# Side-chain replacements in a minibinder against a Leuconostoc ASCH domain-containing protein

The target is an ASCH domain-containing protein from Leuconostoc: MTNTIISYWNNFCKQNNINNNTEFDAWSFGDGTSEMANNLSKLVVTGRKTATSSSLISYEYEDERMPEVNQYDIILDGSNQPVAVIQYTKIEIMPIKEVSEQFARNEGEGDLSLSYWYAVHKEFFSSELASWRKEFTDELMVVCQTFKLVDVRKL

The starting binder is: MTPRERVQAVTSALMKEMGQVKRRQLRTILKMEKADTAEEFERLLREIVPDEDVRREYVARFREAMA

Modelled complex:
């Protein structure tokens, strides 16, 4: 499993003249279920999903670093298999109430509407915040991440 | 199999048991693959696995892999 991720990264770096000692992150989308990770990774692979969001506070509670513009990430499917490389093009932090219709469309979910996006993300962030004994409000700071698809893994 | 290849099998099994891993957890697992001692391996493992019984199992697998 880890050999597959490392091999994919090394091959990508070789093909793109990137030093393979460059740090990368690998992760999967969703709520921790294989089904959601599979569904959202397919949206990336098909080019429909070019954005994702996280709560700002989650970086502290999960001891994670925020991605940077130009950083590469490997997207994993629901079985932790690498399926794509993305590269971040924009990182913006804003209250959830200020998220735009265009950003919601770029996340590629449901009917692509802001109202669908808000409903799904309010539920997700409320559950996350409850695990830390915090309440959701429309002032919740979200990290809006825009990216481009730079490679699709061939099997 | 070389000892390092056996350690890679151990970390691959751990990753499968953990299910979906977050960015920090994967970075830690990759460091564990390069660990030279059981003490280093266990120190890294404590960052990502809270269950002591699971930790003891994987430290034992590491020792066997490096033997």
């Amino acid at each position: 499993m880890t050999n597959t991720i490392i091999s994919y990264w090394n091959n990508f770096c070789k093909q793109n003249n990137i030093n393979n000692n460059t740090e990368f992150d690998a992760w999967s989308f969703g709520d921790g279920t294989s089904e959601m990770a599979n569904n959202l990774s397919k949206l990336v692979v098909t080019g429909r999903k070019t954005a994702t969001s996280s709560s700002l506070i989650s970086y502290e509670y999960e001891d994670e670093r925020m991605p940077e513009v130009n950083q590469y990430d490997i997207i994993l499917d629901g079985s932790n298999q690498p399926v794509a490389v993305i590269q971040y093009t924009k990182i913006e932090i804003m209250p959830i109430k200020e998220v735009s219709e265009q950003f919601a469309r770029n996340e590629g979910e449901g009917d692509l509407s802001l109202s669908y996006w808000y409903a799904v993300h309010k539920e997700f962030f409320s559950s996350e915040l409850a695990s830390w004994r915090k309440e959701f409000t429309d002032e919740l700071m979200v990290v809006c991440q825009t990216f481009k698809l730079v490679d699709v893994r061939k099997l | 199999m070389t000892p390092r290849e056996r350690v890679q099998a151990v970390t691959s099994a751990l990753m499968k048991e953990m299910g979906q891993v977050k960015r920090r957890q994967l970075r830690t697992i990759l460091k564990m693959e390069k660990a030279d001692t059981a003490e280093e391996f266990e120190r890294l493992l404590r960052e990502i696995v809270p269950d002591e019984d699971v930790r003891r199992e994987y430290v034992a697998r590491f020792r066997e892999a490096m033997a």

All structures here are modelled, and the effects on binding are predicted from them rather than measured.

## The binder's loop and the start of helix 2

Is the Q20R/K22T variant expected to bind the target less well than the starting design? Yes, weaker binding is predicted, so the start remains the running best. In the binder's loop, Q20 rests against target G32 and K22 forms a salt bridge with target E62. Threonine cannot keep that charge pair, but the variant cannot be placed reliably on the target, and neither replacement can be blamed alone.

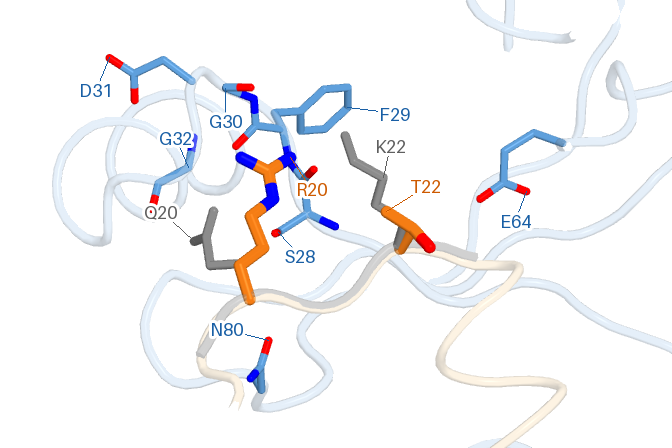
Q20R/K22T laid onto the earlier pose near target S28 to G32 and E64, with old side chains gray, new ones orange and target residues blue. Each close-up shows one of several predicted models, with close polar atoms joined by dashes; the discussion ignores those that don't recur across predictions.

How should R23P be ranked against the running best? Above it in predicted binding, and the replacement is carried forward. At the start of binder helix 2, arginine forms a salt bridge with target D73 and hydrogen bonds with Y88 and E64. Proline gives these up but lies against target D25, W27 and E64, while binder Q20 gains hydrogen bonds to the target backbone at S28, F29 and G32. Proline often suits a helix's first turn and may help this loop settle.

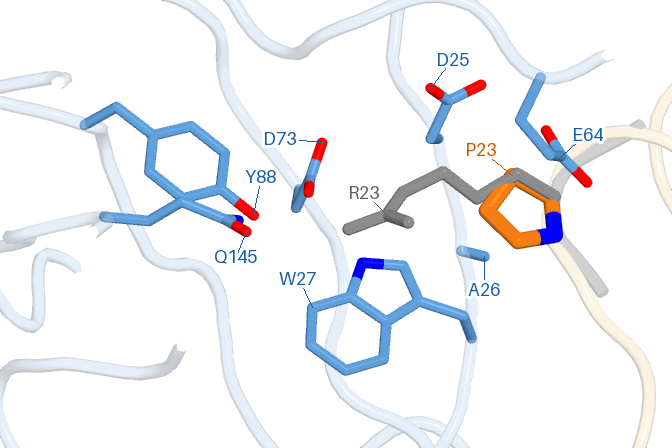
R23P among target D25, W27, E64, D73 and Y88.

Is predicted binding lower or higher after K16L/V21H? Lower, and the pair is set aside. Binder K16 in helix 1 and V21 in the loop only graze the target. Leucine now leans on target M1, while histidine hydrogen-bonds to target N80 and pairs its backbone with that of S28. These apparent gains do not explain the decline.

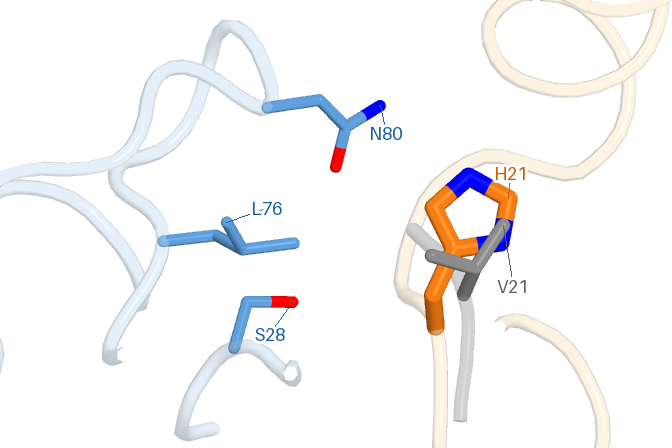
V21H beside target S28, L76 and N80.

## The helices and the target's N-terminal region

Does L26I disrupt the modelled association with the target? Yes, it is weakened, and leucine stays. Both side chains reach from binder helix 2 to target I5 and A26, and isoleucine also meets L76. However, binder M15 loses its contact with target M1, and binder L30 and E33 lose theirs with target T2. These losses may outweigh the added hydrophobic contact.

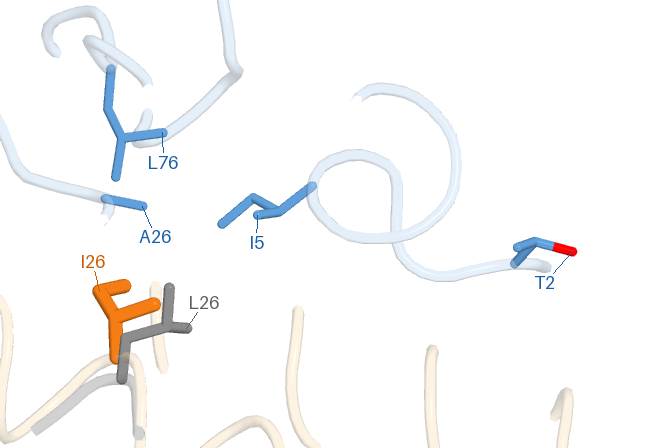
L26I with target T2, I5, A26 and L76.

Any predicted binding penalty from Q8V/L26I? None; it is a large bonus, and both replacements join the running best. In binder helix 1, Q8 only skims target T2 and N3, whereas valine sits against M1. Binder E5 also gains a hydrogen bond to the M1 backbone, and binder I26 again reaches target L76. Since L26I alone ranks lower, valine makes the difference, probably by offering the target's methionine a nonpolar surface.

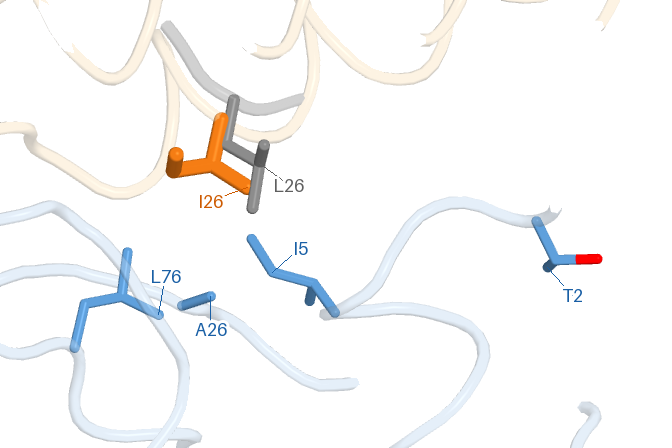
The L26I part of Q8V/L26I, with target T2, I5, A26 and L76.

Would V8Q/P23R be expected to bind less well than the running best? Yes, much weaker binding is predicted. Glutamine touches target N3 instead of M1, and binder E5 lets go of M1 too. Arginine meets target D25, W27 and E64 as proline does, but the binder shifts position. This step does not separate the two reversions, and neither is kept.

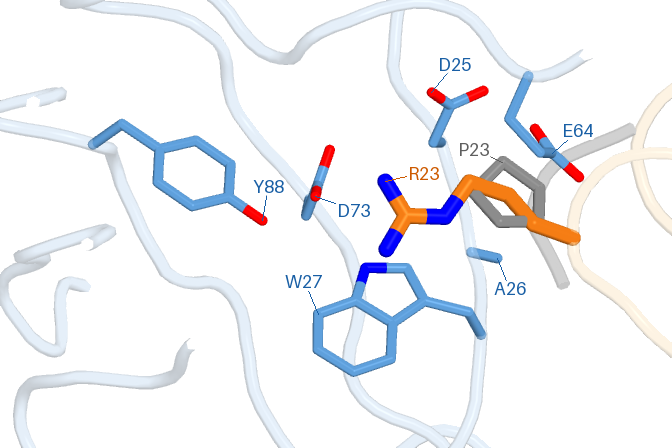
The P23R part of V8Q/P23R, near target D25, W27, E64 and D73.

Where should V8E/K22T rank against the running best? Far below it in predicted binding. Glutamate only brushes the target's first residues, and the contacts of binder V8 and E5 with target M1 disappear. Threonine hydrogen-bonds to target E64 in place of lysine's salt bridge with E62. Losing the nonpolar contact, the charge pair or both could account for the drop.

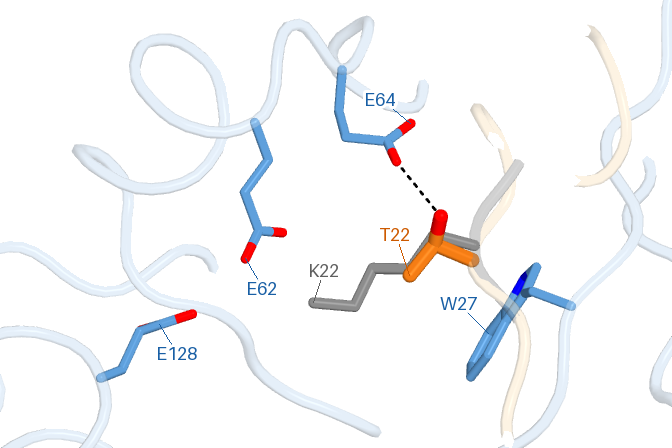
K22T with target W27, E62, E64 and E128.

## Helix 2 and the target's acidic surface

Is computed binding lower or higher after P23R/E33A? Lower, so the running best stands. Arginine occupies proline's place without forming a salt bridge, and alanine, further along helix 2, cannot make the hydrogen bond from binder E33 to target N3. The binder moves, bringing its T11 and S12 to target T2 while its E5 leaves target M1. The new contacts apparently do not repay the losses.

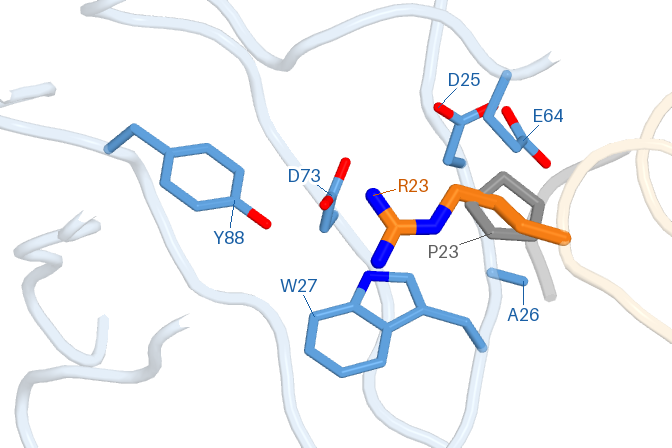
The P23R part of P23R/E33A, near target D25, W27, E64 and Y88.

Does P23L/R27K disrupt the predicted association? Yes, severely. In the running best, P23 nestles against target D25, W27 and E64, and binder R27 forms salt bridges with D25 and E64. Leucine is bulkier than proline, and lysine keeps the charge but lacks arginine's broad hydrogen-bonding tip. With no dependable placement for the variant, the cause remains uncertain.

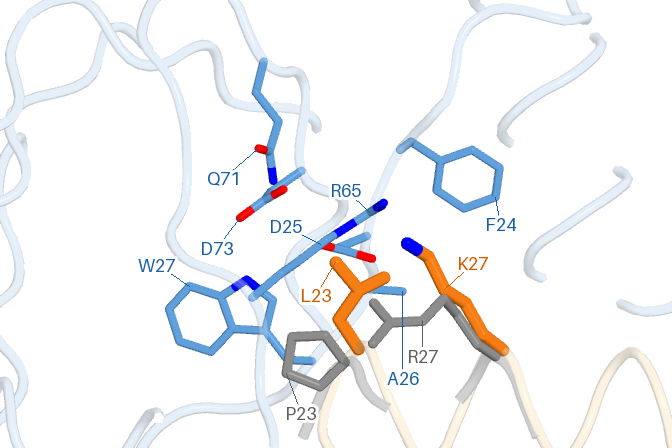
P23L/R27K laid onto the earlier pose, near target F24 to W27, R65 and D73.

Is any binding penalty expected from R27Q? None, and no bonus either, so arginine stays. Glutamine gives up the salt bridges with target D25 and E64 and makes only glancing contact with F24 and D25. It also removes a positive charge from beside target R65, while binder R24 gains a salt bridge with target D63. In this design, the effects may cancel.

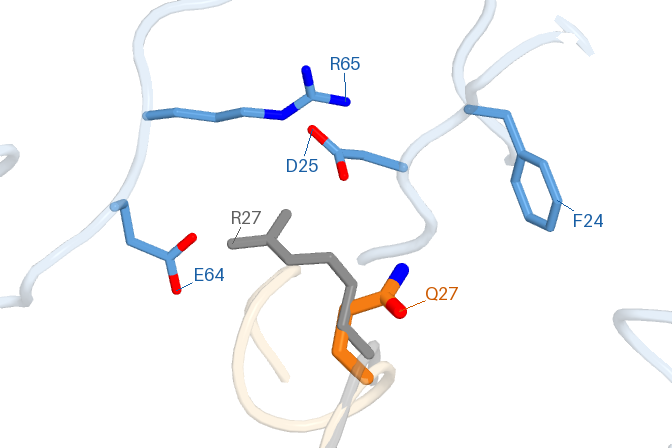
R27Q with target F24, D25, E64 and R65.

Is P23R alone expected to weaken binding? Yes, a large loss is predicted. Arginine regains its salt bridge with target D73 and a backbone hydrogen bond with E64, but the binder is displaced. Its E5 loses target M1, and its Q20 loses the hydrogen bond to the backbone of target S28. A favorable local charge pair seems to come at the expense of the wider fit.

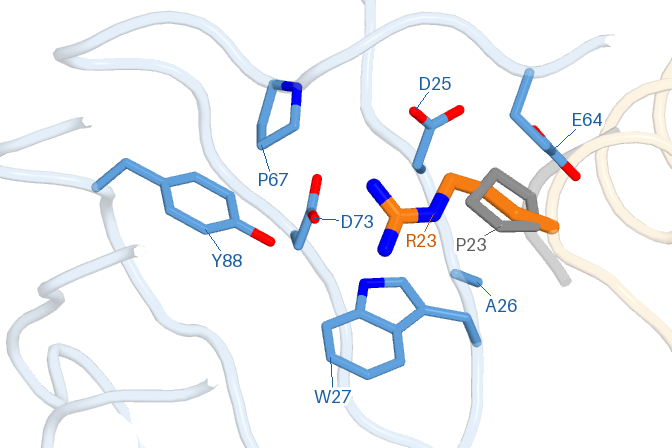
P23R among target D25, W27, E64, P67, D73 and Y88.

How should Q20G/P23R be ranked against the running best? Above it in predicted binding, and both replacements are carried forward. Glycine trades glutamine's hydrogen bonds to target S28 and G30 for a direct backbone-to-backbone bond with G32. Arginine lies against target D25 and W27, pairs with D73 and hydrogen-bonds to Y88 and E64. Only Q20G separates this step from the previous one, which suggests that a small, flexible loop residue lets arginine fit without displacing the binder.

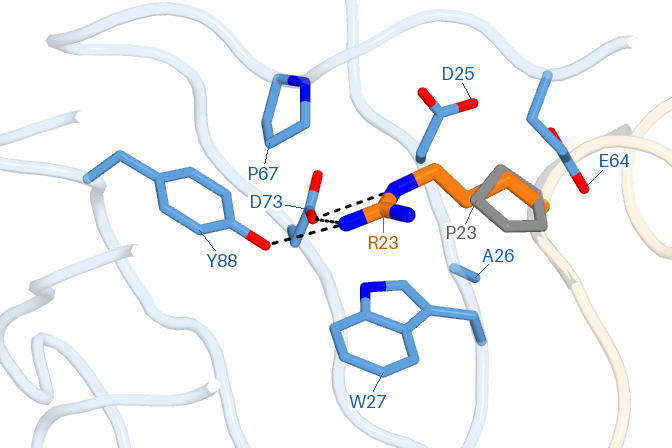
The P23R part of Q20G/P23R, among target D25, W27, E64, D73 and Y88.

## The loop and its flanking helices

Is modelled binding lower or higher after V8G/K22T? Far lower, and neither replacement is kept. Glycine has no side chain to take over valine's contact with target M1 and N3. Threonine loses the salt bridge with target E62 and finds no lasting partner. The binder shifts, and its V21 loses backbone hydrogen bonding with target S28, so the damage appears to spread beyond the replaced positions.

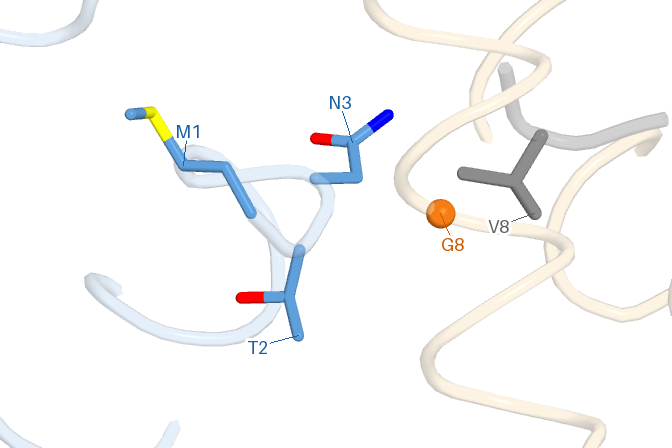
V8G beside target M1, T2 and N3.

Does M18E/G20D disrupt association with the target? Yes, a severe disruption is predicted. Binder M18 has only faint contact with target S34 and N80, while binder G20 bonds to the backbone of target G32. Aspartate might crowd that close approach, and added negative charge may suit an acidic surface poorly. Both ideas are tentative, because the variant's position on the target is unresolved.

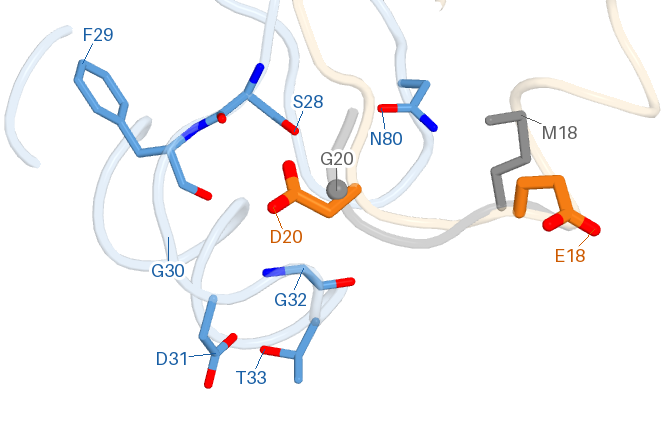
M18E/G20D laid onto the earlier pose, near target S28 to T33 and N80.

Any computed binding penalty from M15Y? Yes, a large one, and methionine stays in binder helix 1. Tyrosine preserves both the side-chain contact and the backbone hydrogen bond with target N80. It also reaches target I5, and binder M18 gains a backbone hydrogen bond with N80. The contacts do not account for the penalty, though a rigid ring may fit less easily than flexible methionine.

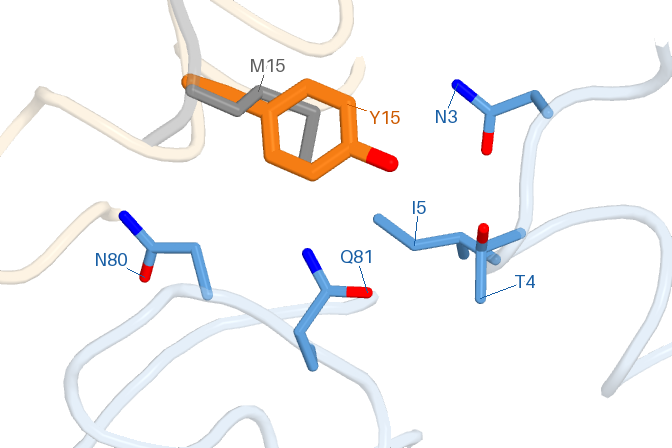
M15Y with target N3, T4, I5, N80 and Q81.

Would R27Q be expected to weaken binding now that the running best carries G20 and R23? Yes, much weaker binding is predicted. The salt bridges with target D25 and E64 give way to a hydrogen bond with D25. Binder R23 picks up a salt bridge with D25, but binder E5 and V8 lose contacts with target M1. Binder R24 already pairs with target D63 here, so the compensation that may have cushioned R27Q earlier is unavailable.

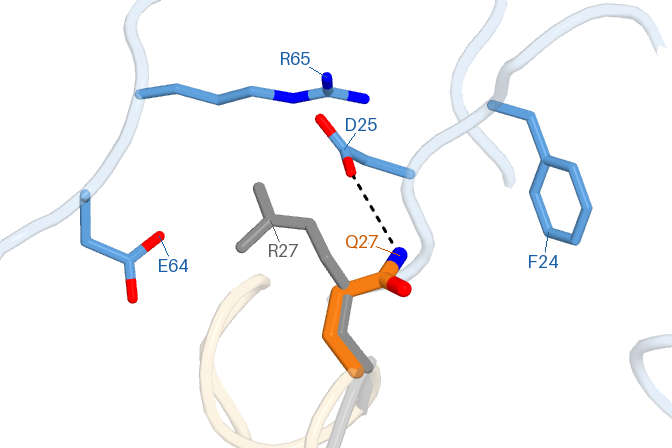
R27Q in the design carrying G20 and R23, with target F24, D25, E64 and R65.

Where should V8A/K22S rank against the running best? Far below it in predicted binding. Alanine meets target T4 instead of M1 and N3, and serine holds no stable contact in place of lysine's salt bridge with target E62. The binder moves, and its G20 and V21 lose their backbone pairing with target G32 and S28. As with V8G/K22T, the shorter side chains seem unable to keep the loop aligned.

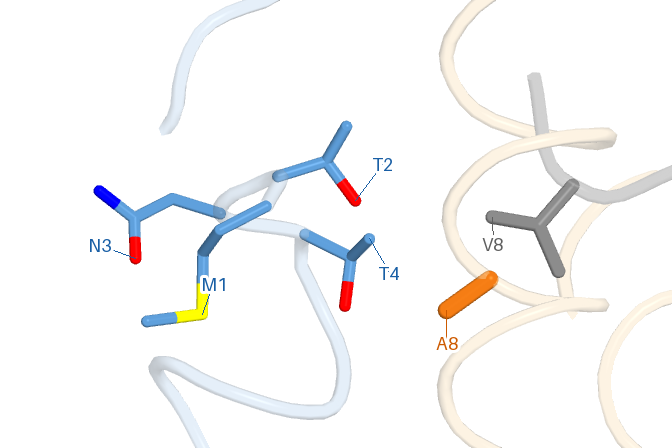
V8A beside target M1, T2, N3 and T4.

Is predicted binding lower or higher after G19E/R27G? Far lower, so the running best is unchanged. Binder G19 makes a backbone hydrogen bond with target N80, which glutamate might strain. Glycine at binder position 27 cannot form salt bridges with target D25 and E64, and it tends to loosen a helix. The variant yields no trustworthy arrangement on the target, so these remain possibilities.

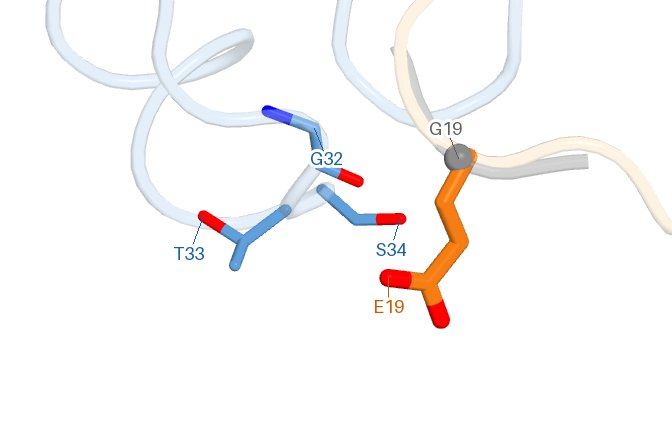
G19E near target G32, T33 and S34.

## The interface as a whole

The best design overall carries Q8V/Q20G/L26I, with position 23 back at its original arginine. Its interface is modelled with confidence, and it is predicted to bind far better than the start.

Its sequence is: MTPRERVVAVTSALMKEMGGVKRRQIRTILKMEKADTAEEFERLLREIVPDEDVRREYVARFREAMA

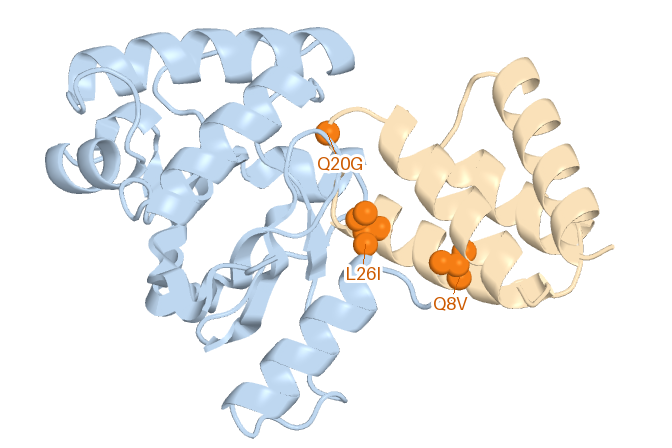
The whole final complex, with the target pale blue, the binder pale orange and the side chains that differ from the start as orange spheres.

What does this target want from a binder? At its N-terminal region, the predictions favor compact nonpolar side chains: binder V8 against target M1 and N3, supported by binder E5, and binder I26 against target I5, A26 and L76. Isoleucine is favored only in the company of V8, and its own contribution there is untested. In the binder's loop, the predictions favor glycines at 19 and 20 and valine at 21, whose backbones bond with target N80, G32 and S28, respectively.

Across the acidic surface they favor long, positive side chains, with binder K22 facing target E62, R23 facing D73, R24 facing D63, and R27 facing D25 and E64. These choices depend on their neighbors: proline is preferred at binder position 23 while 20 is glutamine, but arginine together with G20 ranks higher still.

The predictions argue against tyrosine at binder position 15 and against glutamine at 27 once G20 and R23 are present. On the evidence of paired replacements only, they also disfavor acidic residues in the loop, smaller or polar residues at 8, and short side chains at 22.